Biochemist: The target is a DUF1854 domain-containing protein from an Armatimonadota bacterium.

Target sequence: MGVKDSTGLLKAFDPHRLRIWRDSFGDLQLETVEPDGERKRYERVYPSRAYPLTAPAEFISFFDPDDNFVGMLASLDDVDAATRRLLEEEFDRRYFVVRITAVQSLRVNAGIISWRVETDRGPRTFEVRDRDDIRTEPPARLIIKDVDGNRYEVPDHTRLDRVSRELLEQLL

Starting antibody Fv, with heavy (HC) and light (LC) chains each numbered sequentially: VH: EVKLLESGGGLVQPGGSLKLSCAASGFTFSDDWMNWVRQAPGKGLEWIGEIIQDSSNTNYTPSLKDKFIISRDNAKNTLYLQMIKVRSEDTALYYCVRMIFQLFMLSSWGQGTLVTVSA VL: QAVVTQESALTTSPGETVTLTCRSSTGADINEFFVNWVQEKPDHLFTGLIGGNNYRNPGVPARFSGSLIGDKAALTITGAQTEDEAIYFCALEIDGLWVFGGGTKLTVL

Predicted starting complex, target first:
């Protein structure tokens, strides 16, 4: 998907009006100052390379959690080295997001939530520190962060099998 | 080497006006946000306000809004502070400060220019 | 109205590690990305030390580092030197406004 071809309108960020950082949950936050002086903050954004093989540092698009286009950077060369490193780390993290396809068990012991799940990369077992590391995003997406910092996604928990939904209902 | 040199300070009577200048060199002035900060005698630092790189927006400490006007001339690499209807509590050292917005960084400070408001 | 609080004074010795702290009165979450540390030496010589993401300004010695300790931002000087005797200001960007702490006078004896 090329940013130039999306809606016929190009939303290019001015890098001198742009800030990108990680919140305490490890998600990227993006703030820009519009020409009228309004500060706009976009929460939990993710970057995407338009040409990952041939031009990996060019045309970096940003999306919100609902996959709406937020804006783009023409080049990673336009931002400082710390911001570039942050974005490159996020590219690496995004390639390791594991999609949960079924929940087999959820057990609470001493406040820790033990998850046993099926994923698009095979079965996994992990621990979640507390409910603050489980984020629900409209309409029904779950993002889970384990105690080791690994991230898991349920795109729509209402479309899981009945057992999975019943287990999550007891927790959610 | 980044240099910020304030000028235009001096003695001014209450109710008067004064315009301070800050000459910038050693960096691409038009890429960065600029700020004014002051320090009254025996007091801490007080942020006055900022101006974005192309002057399209300014922002001020709310209690100082309408007392100060920040402007810049990128062709001259110069930042300005217009002071309006000054009062004795405006006596302070006034500092020009470079901010690199991407880094959340108040990176470089001038030596300050002294404004004394005295009847 | 946000108030930024710092220790008024600290004393250390050459070679010791010292930590200065900074907190906001509204301080639900100090995020190190919004914290700046600024050094004042005589006579009113100000230098930016640490910016967002704990970015160390070029030319600032590696012994200076920023971090979070509990609900506070922290500036740590690992192996303090006599030339580190100065006043250290914390600055927080809160809702687009910069707010300075009162400054910490560090004495190195």

Structural biologist: Every structure and binding outcome here comes from computation rather than measurement.

Biochemist: In the first round, does LC F34S improve or worsen binding?

Structural biologist: It is predicted to worsen it greatly. LC Phe34, in CDR-L1, rests against Trp21 on a target strand. With serine, the antibody has no reliable placement, probably because so small a side chain cannot cover the indole.

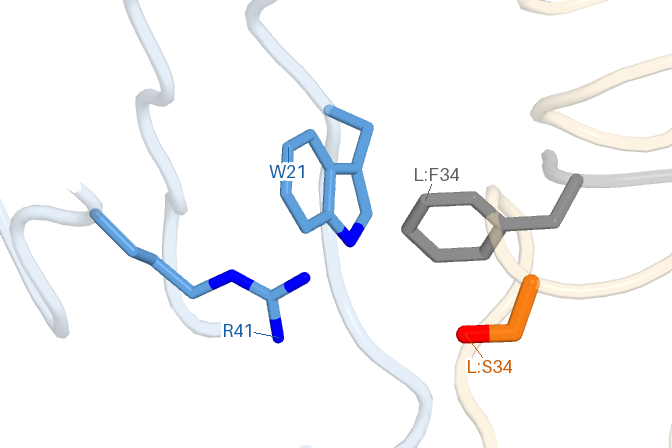
LC F34S near target Trp21 and Arg41, with the old side chain gray, the new one orange and target residues blue. Only one of the repeated predictions is pictured each time, with dashes for its possible hydrogen bonds; some don't hold up in repeat predictions, and the text doesn't count them.

Biochemist: What does HC D31Q/F101E do to complex formation?

Structural biologist: It is predicted to be strongly disfavoured. HC Asp31, in CDR-H1, contacts target His16 and makes a backbone hydrogen bond to it. HC Phe101, in CDR-H3, lies against target Arg17, Leu18, Arg19 and Val33, with a backbone hydrogen bond to Arg19. The variant has no dependable pose. Replacing that ring with a charge looks costly, but the two mutations cannot be separated.

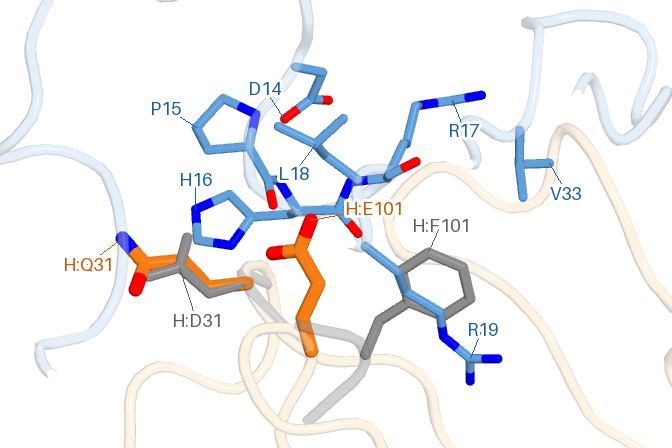
HC D31Q/F101E laid onto the parent's pose, near target His16, Arg17, Leu18, Arg19 and Val33.

Biochemist: Is LC F34N a neutral change?

Structural biologist: No, it is predicted to be very detrimental. The ring against target Trp21 is gone, and again no convincing complex emerges. Asparagine is larger than serine but still polar, suggesting that this spot needs a broad hydrophobic face.

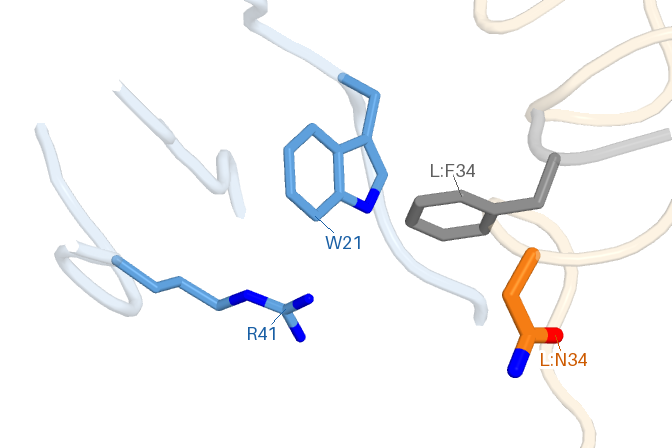
LC F34N near target Trp21 and Arg41.

Biochemist: Is binding better after HC Q102F/LC N31R?

Structural biologist: No, it is predicted to be worse. HC Gln102, in CDR-H3, hydrogen-bonds to the target backbone at Pro15 and Asp80 and leans on Pro15 and Val79. LC Asn31, in CDR-L1, only grazes target Trp21, Arg22 and Asp23. The variant's pose is uncertain. Phenylalanine cannot make those side-chain hydrogen bonds, and arginine might repel Arg22, so either could be responsible.

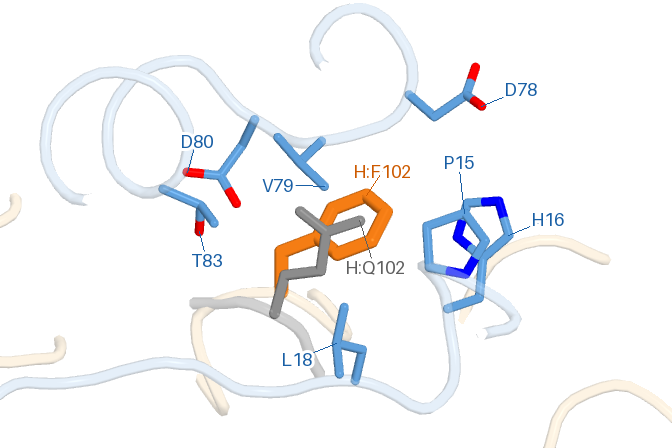
HC Q102F laid onto the parent's pose, near target Pro15, Val79 and Asp80.

Biochemist: Imagine the parent sequence with only HC N57A. How does its affinity compare?

Structural biologist: Predicted affinity is roughly unchanged. HC Asn57, in CDR-H2, sits against target Gly37, which alanine merely brushes. That contact seems to contribute little, and the parent sequence stays.

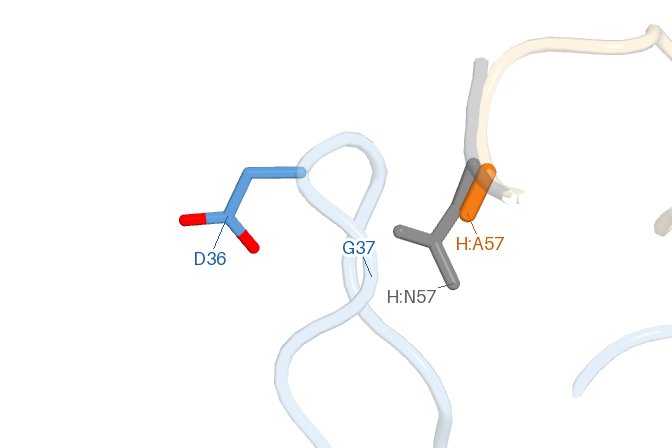
HC N57A near target Asp36 and Gly37.

Biochemist: Does HC Q53S help or hurt?

Structural biologist: Neither; it looks neutral in the prediction. HC Gln53, in CDR-H2, hydrogen-bonds to Asp14 in a target loop. Serine loses that bond and just skims His16. The bond appears dispensable, perhaps because water can replace it. Glutamine stays for now.

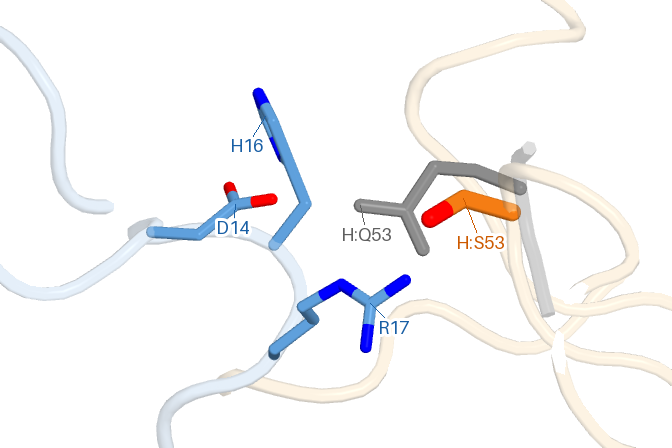
HC Q53S near target Asp14, His16 and Arg17.

Biochemist: How does HC F101V affect complex formation?

Structural biologist: It is predicted to be heavily disfavoured, with no trustworthy pose. This time the HC Phe101 mutation stands alone. Valine is hydrophobic but probably too short to span the target surface from Arg17 to Arg19 and across to Val33.

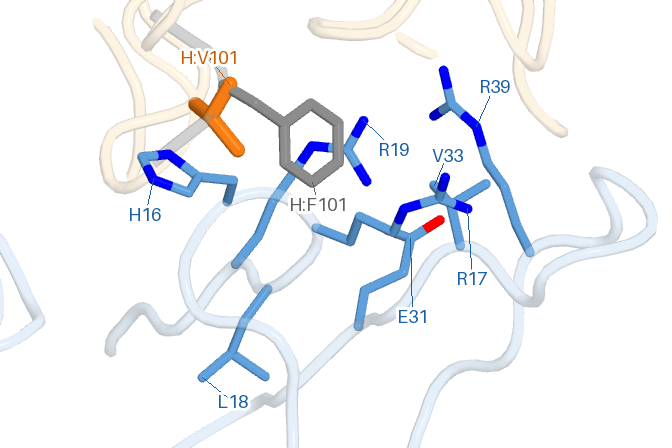
HC F101V near target Arg17, Leu18, Arg19 and Val33.

Biochemist: Is HC D31K/Q53N neutral?

Structural biologist: No, it is predicted to be beneficial, and it becomes the parent sequence. HC Lys31 still lies against target His16, though without the backbone hydrogen bond. HC Asn53 hydrogen-bonds to target Arg17, where glutamine reached Asp14. The shorter amide may suit Arg17, but neither mutation can take the credit alone.

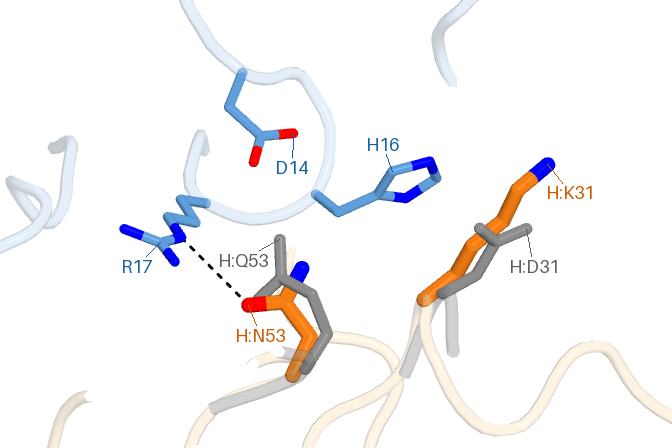
HC D31K/Q53N near target Asp14, His16 and Arg17.

Biochemist: Is binding better after HC I52D?

Structural biologist: Yes, it is predicted to be better, and this mutation is carried forward. HC Ile52, in CDR-H2, hardly reaches target Arg17 and Val33. Aspartate forms a salt bridge with Arg17, and HC Ser56 settles against target Pro35. The gain likely comes from replacing an underused hydrophobic group with a complementary charge.

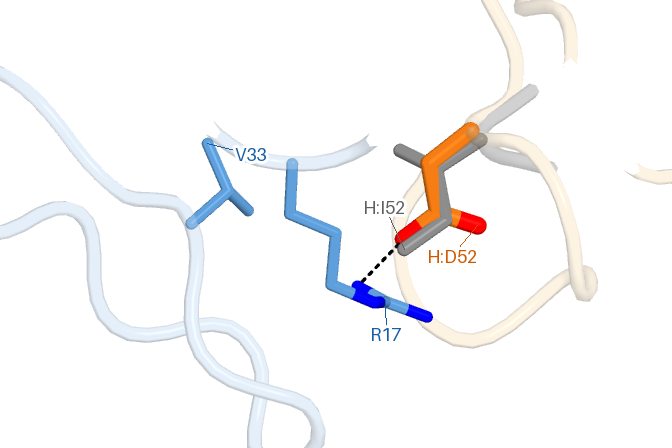
HC I52D near target Arg17 and Val33.

Biochemist: How does affinity compare with HC F101D/LC F33Y?

Structural biologist: Predicted affinity is far lower. In the parent, HC Phe101 covers target Arg17, Leu18 and Arg19, while LC Phe33, in CDR-L1, meets target Trp21, Arg22 and Leu86. The variant cannot be placed with confidence. Losing the HC ring fits the earlier rounds, even with arginines nearby to attract aspartate, but the tyrosine's share is unknown.

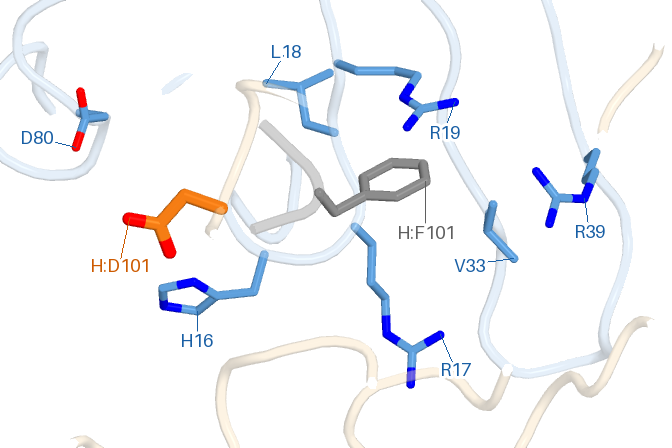
HC F101D laid onto the parent's pose, near target Arg17, Leu18 and Arg19.

Biochemist: Does LC E93N improve or worsen binding?

Structural biologist: It worsens it sharply in the prediction. LC Glu93, in CDR-L3, forms a salt bridge with target Arg19. Asparagine, shorter and uncharged, keeps no stable contact with the target, so that charge pair appears important.

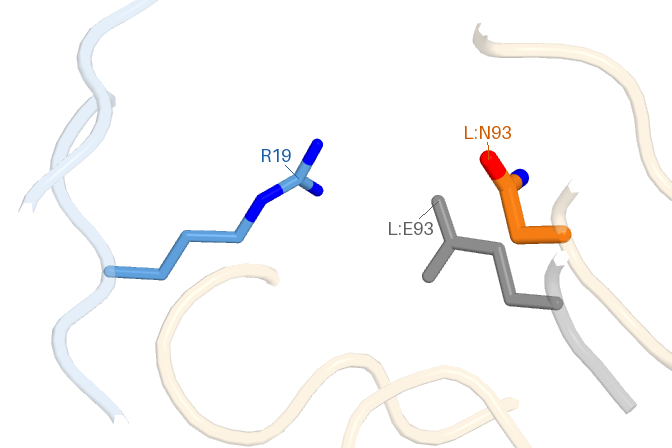
LC E93N near target Arg19.

Biochemist: What is the effect of HC F104Y on complex formation?

Structural biologist: It is predicted to be strongly disfavoured. HC Phe104, in CDR-H3, lies against target Arg19 and Trp21. Tyrosine stays on Arg19 and hydrogen-bonds to it, but loses Trp21. HC Asn57 also gains a hydrogen bond to the target's Pro35 backbone. The new bonds apparently cannot make up for the lost aromatic packing.

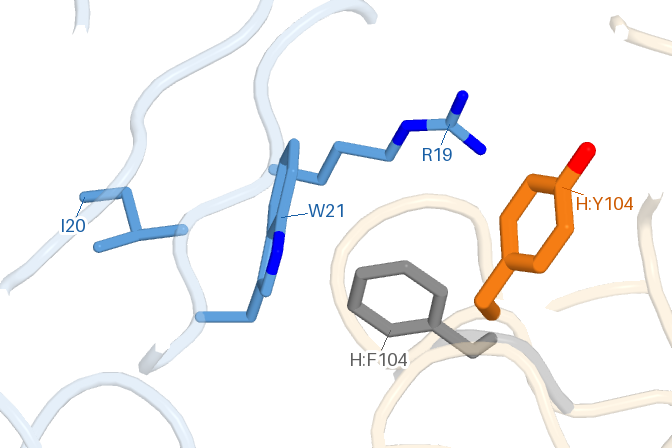
HC F104Y near target Arg19, Ile20 and Trp21.

Biochemist: Is HC Q102S a neutral change?

Structural biologist: No, it is predicted to be beneficial, and it joins the parent sequence. Serine hydrogen-bonds to target Asp80, giving up glutamine's contacts with Pro15 and Val79, and HC Ser56 leaves target Pro35. These losses do not explain a gain. Possibly a small polar residue lets CDR-H3 sit more comfortably.

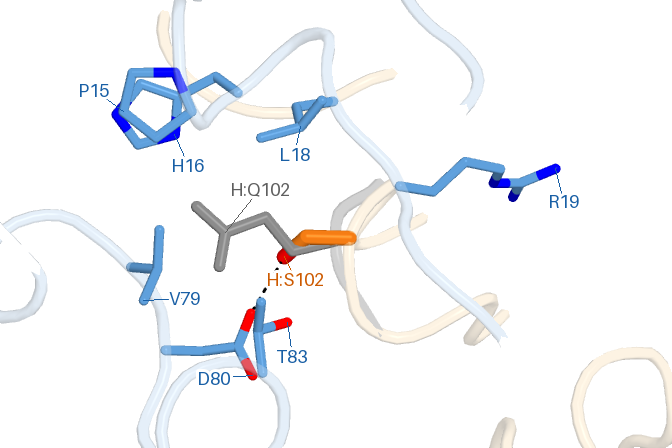
HC Q102S near target Pro15, Val79 and Asp80.

Biochemist: Is binding better after HC F104M?

Structural biologist: No, it is predicted to be much worse. HC Phe104 now touches target Arg19, Ile20 and Trp21, and methionine keeps only Arg19. HC Phe101 loses its backbone hydrogen bond to Arg19, while HC Trp33 and Asn57 lose packing on target Arg39 and Val33, respectively. New contacts elsewhere, including LC Phe33 on Arg19, do not compensate. As with tyrosine, losing Trp21 is a likely cause.

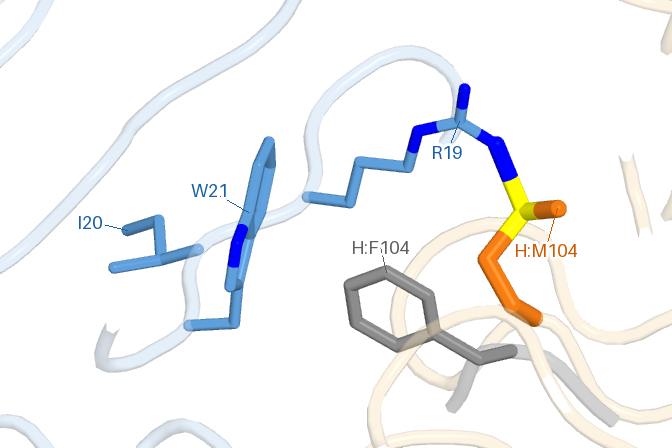
HC F104M near target Arg19, Ile20 and Trp21.

Biochemist: How does affinity compare with LC Y55I?

Structural biologist: Predicted affinity is far lower. LC Tyr55, in CDR-L2, only grazes Ala82 on a target helix, and isoleucine makes no lasting contact. That hardly explains the drop, but the heavy chain's contacts also shift. HC Asn53 loses its bond to target Arg17, HC Trp33 leaves Arg39, and HC Asn57 trades Val33 for bonds to the Glu34 and Pro35 backbone. The tyrosine may support the binding loops indirectly.

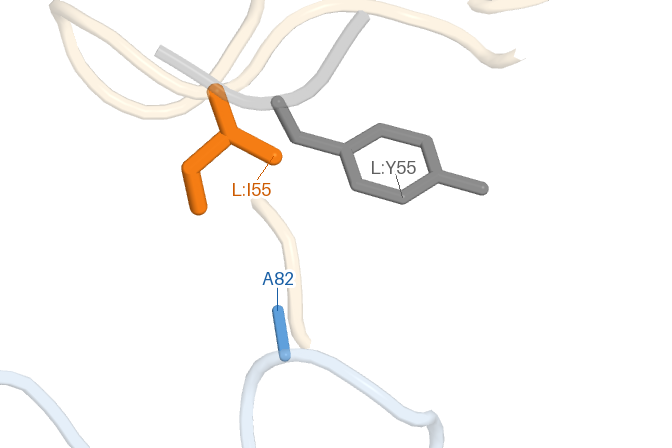
LC Y55I near target Ala82.

Biochemist: Which design comes out best overall?

Structural biologist: The one carrying HC D31K/I52D/Q53N/Q102S, with the light chain unchanged. It is predicted to bind far better than the start, with a confidently modelled interface.

Final sequence: VH: EVKLLESGGGLVQPGGSLKLSCAASGFTFSKDWMNWVRQAPGKGLEWIGEIDNDSSNTNYTPSLKDKFIISRDNAKNTLYLQMIKVRSEDTALYYCVRMIFSLFMLSSWGQGTLVTVSA VL: QAVVTQESALTTSPGETVTLTCRSSTGADINEFFVNWVQEKPDHLFTGLIGGNNYRNPGVPARFSGSLIGDKAALTITGAQTEDEAIYFCALEIDGLWVFGGGTKLTVL

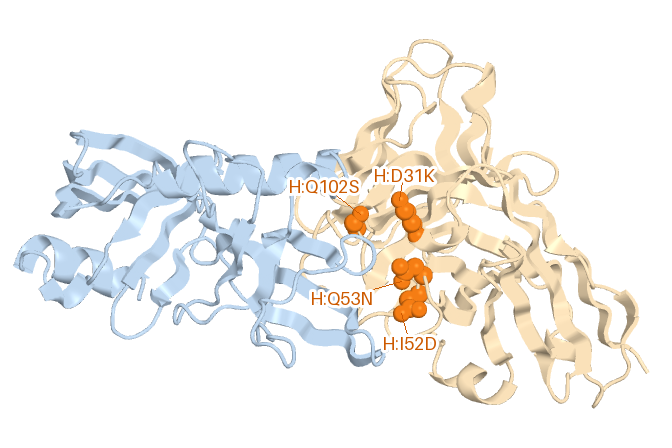
The final complex, with the target pale blue, the binder pale orange and side chains that differ from the start as orange spheres.

Biochemist: What does this target want from a binder?

Structural biologist: The predictions favour aromatic cover along the target strand from Leu18 to Trp21, supplied by phenylalanines at HC 101, HC 104 and LC 34. LC Phe33 and HC Trp33 add packing, though neither is mutated alone.

They also favour acidic and polar partners for the target's arginines. HC Asp52, Asp54, Asn53 and Ser56 surround Arg17, LC Glu93 pairs with Arg19, and HC Glu50 pairs with Arg39. A small polar residue suits HC 102, beside target Asp80, and lysine is accommodated at HC 31 alongside Asn53. HC 53 and 57 tolerate smaller residues in the starting design.

The predictions argue against shrinking the key phenylalanines, making them polar, or removing the charge at LC 93. Even tyrosine or methionine at HC 104 fares badly, and LC Tyr55 is worth keeping despite its slight contact with the target.